Biochemist: The target is a bacterial HPt domain-containing protein: MTETILNQSMIKDIQDVMGDEAIEVISELIHSFLRDAPKQIVKMKDGVVENDREVVLLAAHTLKGSSANIGAEFLSSTSFELEMTAESDDIPLILSKINNIENAFNTTKAELQRVASNF

The starting nanobody, numbered sequentially like the target, is: QVQLVESGGGLVQAGGSLRLSCAASGFTLSNSVLAWYRQAPGKEREWVAAIDGGSGLTRYADSVKGRFTISRDNAKNTVYLQMNSLKPEDTAVYYCNVLDFSGDGPYKKYWGQGTQVTVSA

Backbone model:
Amino acid sequence: MTETILNQSMIKDIQDVMGDEAIEVISELIHSFLRDAPKQIVKMKDGVVENDREVVLLAAHTLKGSSANIGAEFLSSTSFELEMTAESDDIPLILSKINNIENAFNTTKAELQRVASNF
Amino acid sequence: QVQLVESGGGLVQAGGSLRLSCAASGFTLSNSVLAWYRQAPGKEREWVAAIDGGSGLTRYADSVKGRFTISRDNAKNTVYLQMNSLKPEDTAVYYCNVLDFSGDGPYKKYWGQGTQVTVSA
């Protein structure tokens, strides 16, 4: 059993309230997330290069929160795993967790794009 | 610390007008979707109107189109419901509800405590 890539509660709640106007509201939320999430992944990688674990931690924290907000539960959980250990893991393990986050983001992006195409 | 406070309810004769306010604190309405609901005694709560705080897009129930106008003032963190041409069937407690997307973590849903609107024949 795989965890939910995208919990669609947010989409359903906005559709219930906004009806025909929901598409524009939901699309802006999706586009904002897809614009901002890659920036957090870049910050994680830069933090490793600069040996700045606080930067890694803060970027993981931010992505955890924004992923949860859009309903991306798997990506949020994967980001939380790095957040918990960014200050203690060996660099190879940090890099492995960033790779897991990047893979989870690509899967989330594909699902968000699939959902958006069905509007 | 999150609060939604409705105000502006009262008693009005049919054909009259009222303006309801929903003042928000503890989050930012510009990153939220706000809706007005109403509940008459003995009836289920009914959706009335909604606004997206960011874009300003609005939606209305058929029963209130042309009579009610929802608007927002993001600087005051407040949403308004201008109710014109009021009818006795508009009598209800009016609640605001918010879908808040501004936070860290899952989006959140909040309800106000309600404000009474009574329209006499």
């Amino acid at each position: 059993m795989t965890e939910t890539i995208l919990n669609q509660s947010m989409i359903k709640d906005i559709q219930d309230v906004m009806g025909d106007e929901a598409i524009e509201v939901i699309s802006e939320l999706i586009h904002s997330f897809l614009r901002d999430a890659p920036k957090q992944i870049v910050k994680m990688k830069d933090g490793v290069v600069e040996n700045d674990r606080e930067v890694v931690l803060l970027a993981a924290h931010t992505l955890k929160g924004s992923s949860a907000n859009i309903g991306a539960e798997f990506l949020s959980s994967t980001s939380f795993e790095l957040e918990m250990t960014a200050e203690s893991d060996d660099i190879p393990l940090i890099l492995s967790k960033i790779n897991n986050i990047e893979n989870a983001f690509n899967t989330t992006k594909a699902e968000l794009q699939r959902v958006a195409s069905n509007f | 610390q999150v609060q939604l406070v409705e105000s502006g309810g009262g008693l009005v004769q049919a054909g009259g007008s009222l303006r309801l306010s929903c003042a928000a604190s503890g989050f930012t309405l510009s990153n939220s979707v706000l809706a007005w609901y109403r509940q008459a005694p003995g009836k289920e709560r009914e959706w009335v109107a909604a606004i997206d705080g960011g874009s300003g897009l609005t939606r209305y129930a058929d029963s209130v189109k042309g009579r009610f106008t929802i608007s927002r003032d993001n600087a005051k963190n407040t949403v308004y419901l201008q109710m014109n041409s009021l009818k006795p069937e508009d009598t209800a407690v009016y609640y605001c509800n918010v879908l808040d997307f501004s936070g860290d973590g899952p989006y959140k849903k909040y309800w106000g405590q309600g404000t009474q609107v009574t329209v006499s024949a």

Structural biologist: All the structures and binding effects here are computed predictions, not measurements.

Biochemist: What does A50Y/I51V do?

Structural biologist: It is predicted to bind much worse than the starting design, our incumbent. In the binder's CDR2, Ala50 rests against target Val17, while Ile51 only grazes Met18. The candidate has no reliable pose. Tyrosine may be too bulky for alanine's place, though the two mutations are not separated.

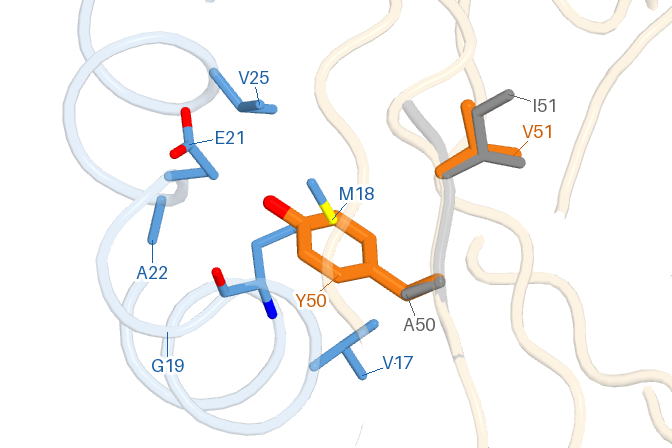
A50Y/I51V laid onto the earlier pose near target Val17 and Met18, with old side chains gray, new ones orange and target residues blue. Here and below, any dashes link polar atoms that lie close in one sampled model; some don't hold up in repeat predictions, and the text doesn't count them.

Biochemist: How about P106G/Y107M, in CDR3?

Structural biologist: Predicted binding weakens sharply, and no dependable pose emerges. Binder Pro106 normally leans on target Ala68, while Tyr107 packs against and hydrogen-bonds to Ser9, Met10 and Asp13. Methionine lacks the ring and hydroxyl, and glycine probably loosens the loop.

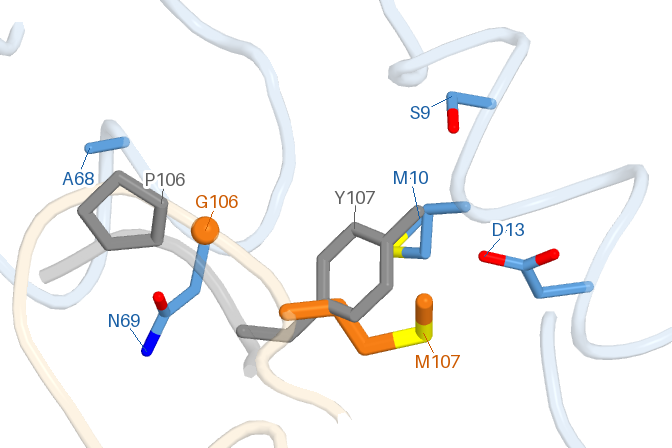
P106G/Y107M with target Ser9, Met10, Asp13 and Ala68.

Biochemist: And P106A/Y107I at the same positions?

Structural biologist: This is also far less likely to bind, by the model, with no trustworthy placement. Alanine is less flexible than glycine, but isoleucine still cannot supply tyrosine's side-chain hydrogen bonds. Either replacement could be responsible.

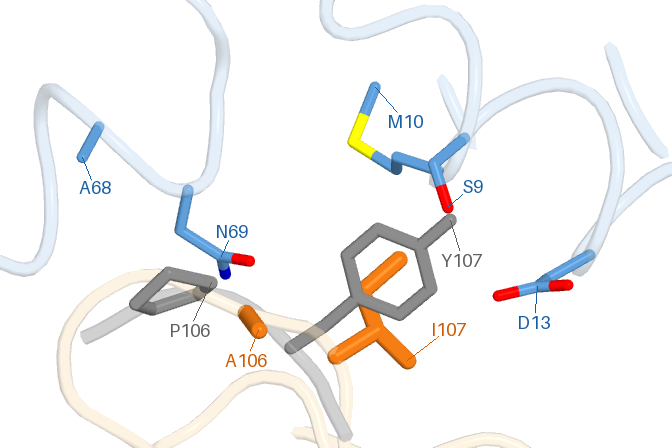
P106A/Y107I with target Ser9, Met10, Asp13 and Ala68.

Biochemist: What happens with N31I/S55G?

Structural biologist: The modelled interface improves, and this becomes the incumbent. Neither position, in CDR1 and CDR2 respectively, steadily touches the target before or after. Binder framework residue Trp47 gains a hydrogen bond to target Val17's backbone, while binder Asp52 leaves target Val25 and binder Arg59 loses its bond to target Asp16's backbone. The benefit may be indirect; the contacts do not explain it.

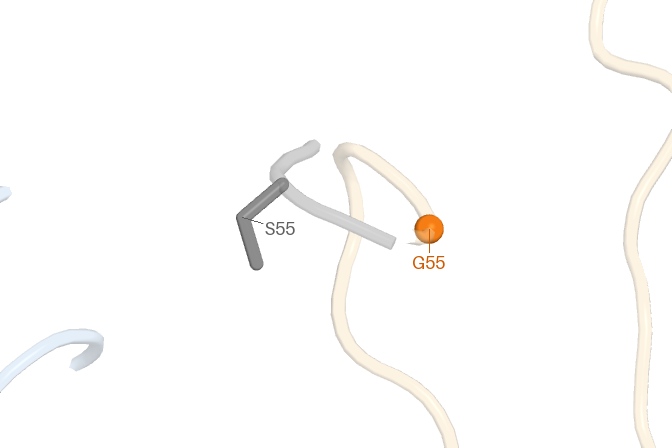
S55G, with the old binder laid onto the new pose and no target residue close enough to draw.

Biochemist: What about F101T/K108Q?

Structural biologist: The pair is predicted to strengthen binding, so it joins N31I/S55G in the incumbent. In CDR3, Thr101 keeps phenylalanine's contacts with target Met10 and Leu29 but gives up Ile14; position 108 makes no steady contact either way. Binder Ala35 and Leu99 now reach target Val17 in place of binder Val33, and binder Asp100's backbone bonds to target Asn69. Hydrogen bonds to target His61 and Ser9 disappear. The loop may seat better, but neither mutation can be credited alone.

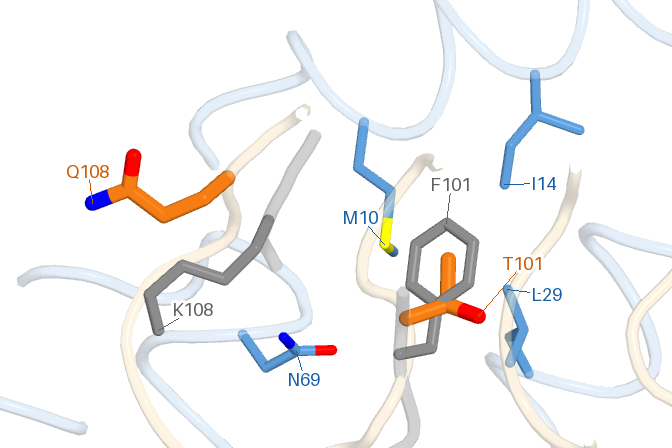
F101T/K108Q with target Met10, Ile14, Leu29 and Asn69.

Biochemist: How does R59L/Y107F fare?

Structural biologist: It is predicted to be very harmful. Binder Arg59 hydrogen-bonds to target Val17's backbone, and Tyr107 to target Asp13; neither new side chain can do that. The nanobody adopts a different pose, with Leu59 against target Val48, Val49 and Ile91, and Phe107 against Lys97. Those polar groups probably help fix the original placement.

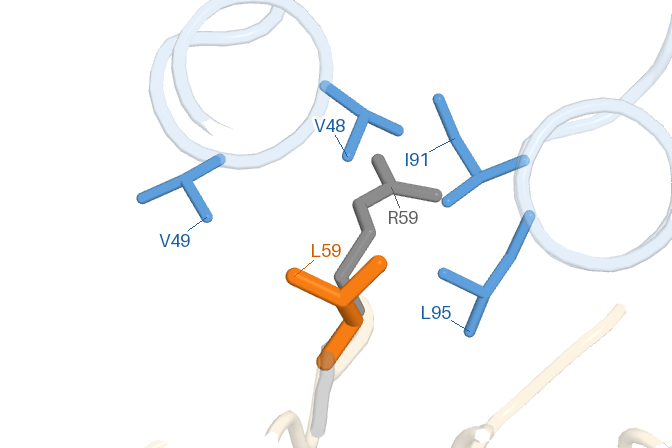
R59L with target Val48, Val49, Ile91 and Leu95, the old binder laid onto the new pose.

Biochemist: And L99A/G105Q?

Structural biologist: The model makes binding much less likely and finds no convincing pose. In CDR3, Leu99 covers target Asp13, Ile14 and Val17, a span alanine is too short for. Binder Gly105 hydrogen-bonds to the backbone of target Gly65 and Asn69, a close approach that glutamine may obstruct.

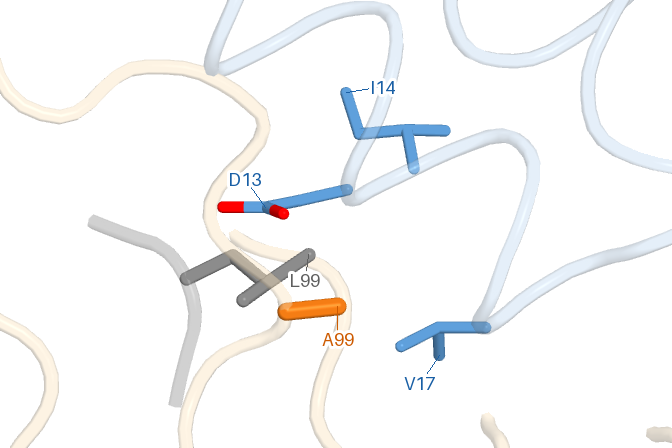
L99A laid onto the earlier pose beside target Asp13, Ile14 and Val17.

Biochemist: What does G103K/P106G do?

Structural biologist: The modelled interface deteriorates greatly. In CDR3, Gly103 uses its backbone to bond with target Ser66 and Asn69. Lys103 and Gly106 only brush that region, and binder Asp100 and Gly105 lose backbone hydrogen bonds too. Binder Tyr107 gains one to target Asn69, but the loop's fit seems disrupted.

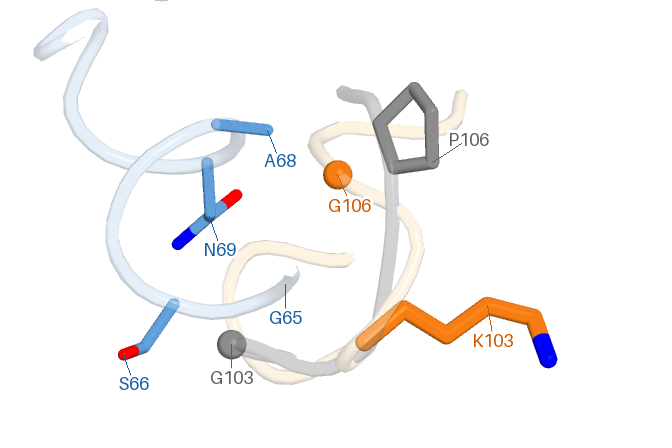
G103K/P106G with target Gly65, Ser66, Ala68 and Asn69.

Biochemist: How about L57F/K109F?

Structural biologist: Predicted binding is much worse, without a reliable pose. Leu57, in CDR2, lies against target Glu21 and Glu24, and Lys109, in CDR3, forms a salt bridge with target Asp13. Phenylalanine cannot pair with that charge, a plausible cost, though added bulk at 57 may matter too.

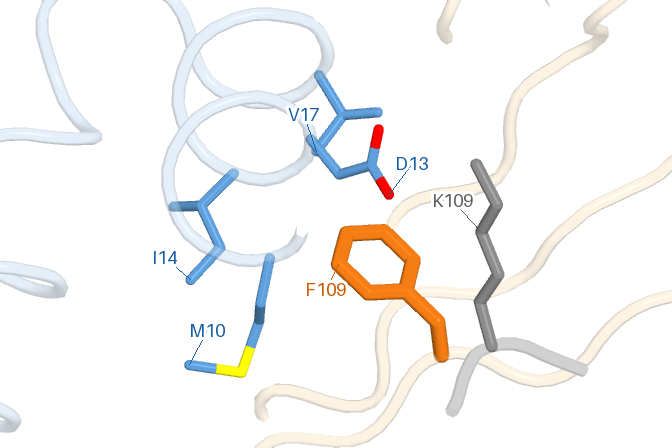
K109F with target Met10, Asp13, Ile14 and Val17.

Biochemist: And R59H/Y107H?

Structural biologist: It is predicted to bind worse. Binder His59 still meets target Met18 and Gly19 but loses the bond to Val17's backbone. His107 keeps Met10 and the hydrogen bond to Asp13, losing its packing against Ser9 and Asn69. Target Val17 trades binder Leu99 for Tyr37 and Trp47. Retaining polar groups may explain why the setback is milder than with R59L/Y107F.

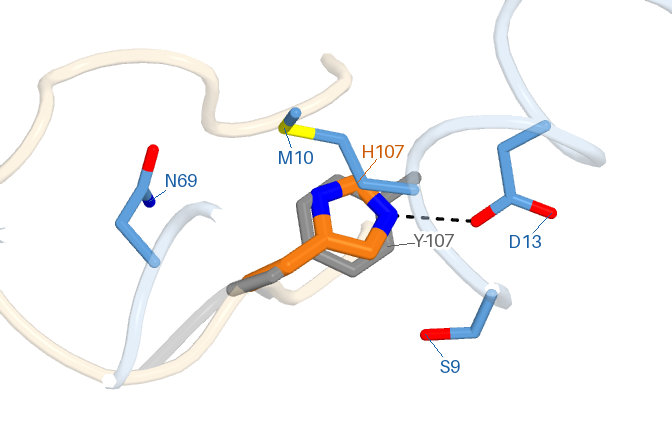
Y107H with target Ser9, Met10, Asp13 and Asn69.

Biochemist: What comes of I51K/T58S?

Structural biologist: It is predicted to be harmless but no better, so the incumbent stays. In CDR2, Lys51 skims target Met18 as isoleucine does, and Ser58 drops threonine's faint contact with target Glu21. Binder Ala35 also leaves target Val17. Such peripheral positions apparently have some latitude.

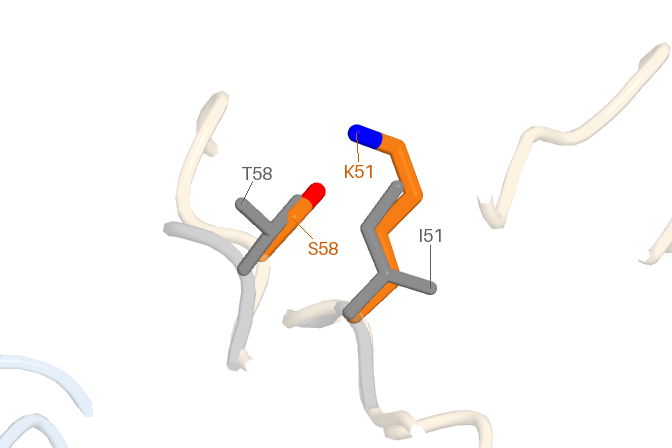
I51K/T58S, with no target residue close enough to draw.

Biochemist: What about G103F/Q108E?

Structural biologist: This pair is predicted to weaken binding greatly. Binder Phe103 keeps the backbone bond to target Ser66 and packs against Leu29, Ser32, Phe33 and Asn69, but loses the hydrogen bond to Asn69. Binder Tyr107 slips off target Ser9 and Asn69, and Glu108 makes no steady contact. The ring may displace the loop, or the added acid may disfavor this acidic surface.

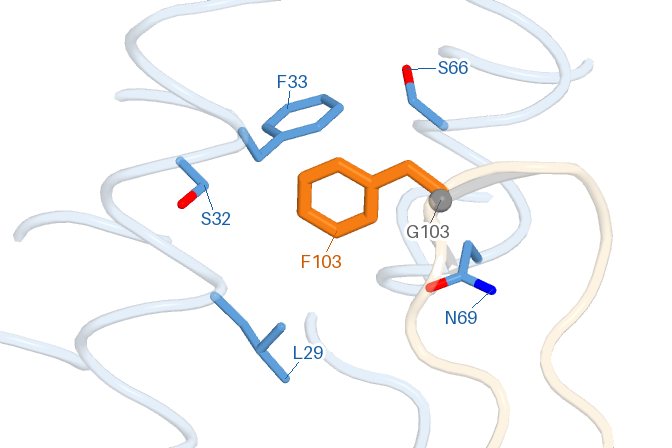
G103F with target Leu29, Ser32, Phe33, Ser66 and Asn69.

Biochemist: And I51E/G105N?

Structural biologist: It is far less likely to bind, by the model, and has no dependable pose. Since binder position 51 accepts lysine, I suspect the loss of Gly105 and its close backbone pairing with target Gly65 and Asn69. Glutamate could still behave differently from lysine, however.

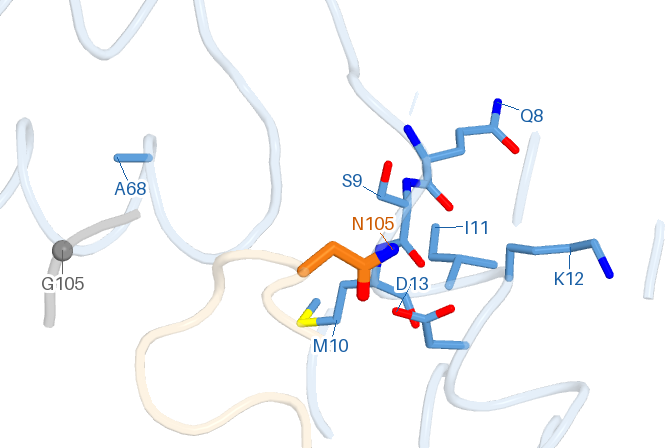
G105N laid onto the earlier pose, with target Ser9, Met10, Asp13 and Ala68.

Biochemist: How does D100R/T101I do?

Structural biologist: The modelled interface deteriorates markedly. Binder Arg100 lacks aspartate's backbone bond to target Asn69, and Ile101 contacts Met10 and Ile14 instead of Met10 and Leu29. Binder Val33 regains target Val17, but Gly105 and Tyr107 lose contacts with target Asn69. The loop probably shifts out of register.

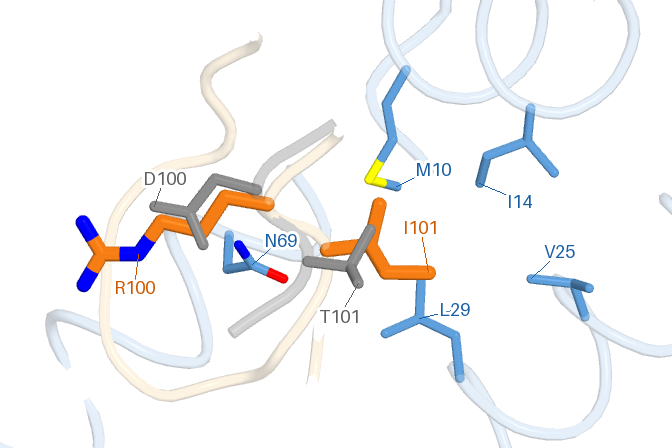
D100R/T101I with target Met10, Ile14, Leu29 and Asn69.

Biochemist: What about L99P/G103F?

Structural biologist: It is predicted to be strongly harmful, with no credible pose. Proline removes binder Leu99's reach across target Asp13, Ile14 and Val17 and restricts the backbone. Phenylalanine again replaces the glycine beside target Ser66. Both could distort CDR3.

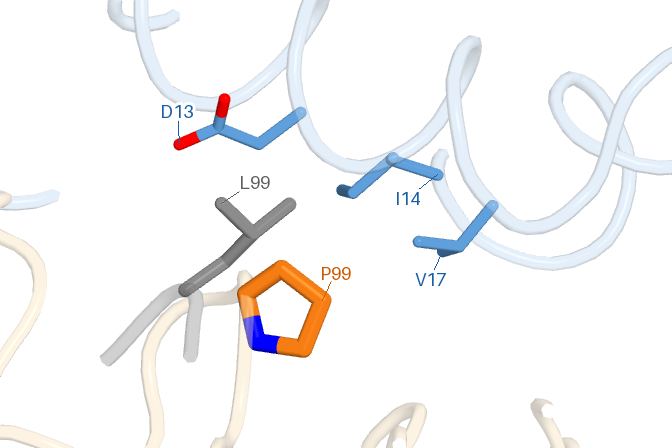
L99P with target Asp13, Ile14 and Val17.

Biochemist: And L57F/D100K?

Structural biologist: Predicted binding falls steeply. Yet binder Phe57 still lies against target Glu21 and Glu24, and Lys100 keeps the backbone bond to target Asn69. That asparagine gains a bond from binder Ser102 while losing contacts with binder Gly103 and Tyr107. These modest changes do not explain so large a drop.

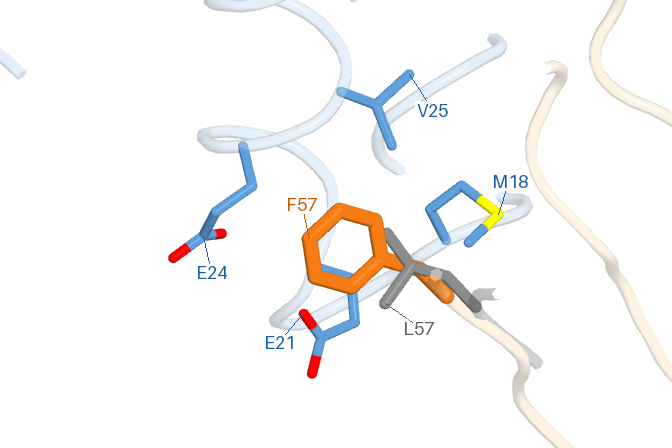
L57F with target Met18, Glu21, Glu24 and Val25.

Biochemist: What does P106R/K109N do?

Structural biologist: It is predicted to bind much worse. Binder Arg106 swaps proline's contact with target Ala68 for a salt bridge to Glu73, while Asn109 offers target Asp13 only a hydrogen bond. Binder Tyr107 gains target Asn7 and loses Asn69. The new charge pair apparently cannot replace the old one together with proline's rigidity.

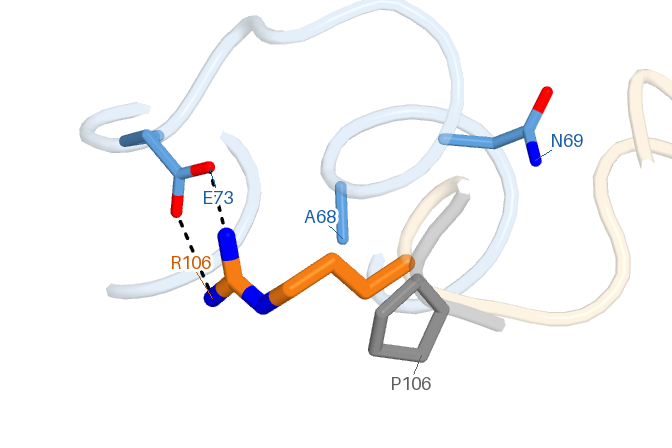
P106R with target Ala68, Asn69 and Glu73.

Biochemist: How about L99I/Y107T?

Structural biologist: The model rates binding as much less likely. Binder Ile99 misses target Val17, and Thr107 touches only Met10, with no bond to Asp13. Binder Asp100 and Gly103 lose backbone bonds, although Arg59 regains its bond to target Asp16. Both new side chains branch near the backbone and probably lack the reach.

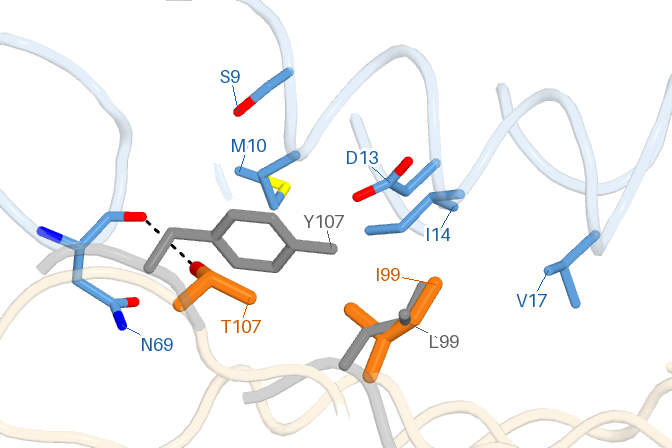
L99I/Y107T with target Met10, Asp13, Ile14 and Val17.

Biochemist: And V33A/G103H?

Structural biologist: This is predicted to weaken binding severely. In CDR1, Ala33 gives up valine's contact with target Met18 and merely grazes Val17. Binder His103 loses glycine's hydrogen bonds to target Ser66 and Asn69, and Tyr107 leaves target Ser9. Lost packing and a crowded loop may both contribute.

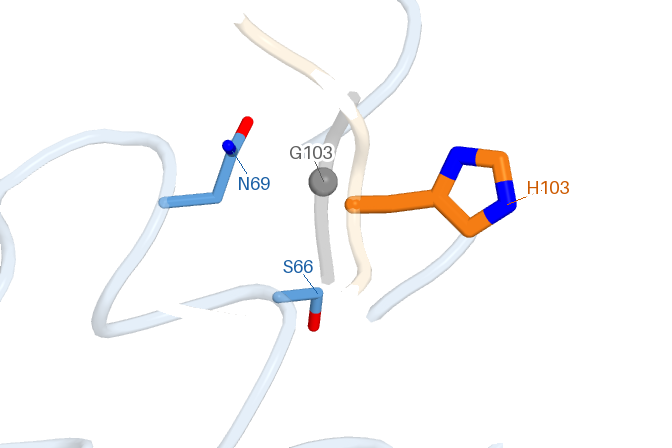
G103H with target Ser66 and Asn69.

Biochemist: Which design comes out best overall?

Structural biologist: The one carrying N31I/S55G/F101T/K108Q, which has a confident modelled interface and is predicted to bind far better than the start: QVQLVESGGGLVQAGGSLRLSCAASGFTLSISVLAWYRQAPGKEREWVAAIDGGGGLTRYADSVKGRFTISRDNAKNTVYLQMNSLKPEDTAVYYCNVLDTSGDGPYQKYWGQGTQVTVSA

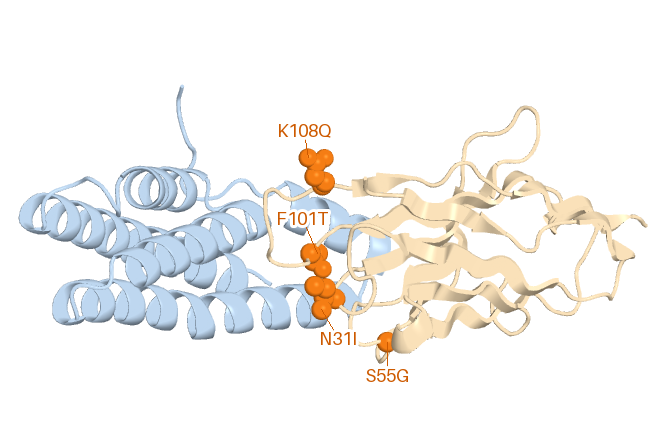
The final complex, with the target pale blue, the binder pale orange and side chains that differ from the start as orange spheres.

Biochemist: So what does this target want from a binder?

Structural biologist: The predictions favor compact nonpolar side chains around target Val17 and Met18, supplied by binder Val33, Ala35, Ala50 and Leu99, with hydrogen bonds from Trp47 and Arg59 to Val17's backbone. Target Asp13 suits an aromatic hydrogen-bond donor at binder position 107, preferably tyrosine, and a positive partner, Lys109. Binder Thr101 suffices against target Met10 and Leu29, and Leu57 sits well on target Glu21 and Glu24.

Along target Gly65 to Asn69, they favor close backbone hydrogen bonding, with binder Asp100, Gly103, Gly105 and Pro106 kept. They disfavor side chains on those glycines, extra bulk at 50, basic residues at 100, and removing the polar groups at 59, 107 and 109, even when new contacts appear. Since every candidate pairs its mutations, these preferences for individual positions remain inferences.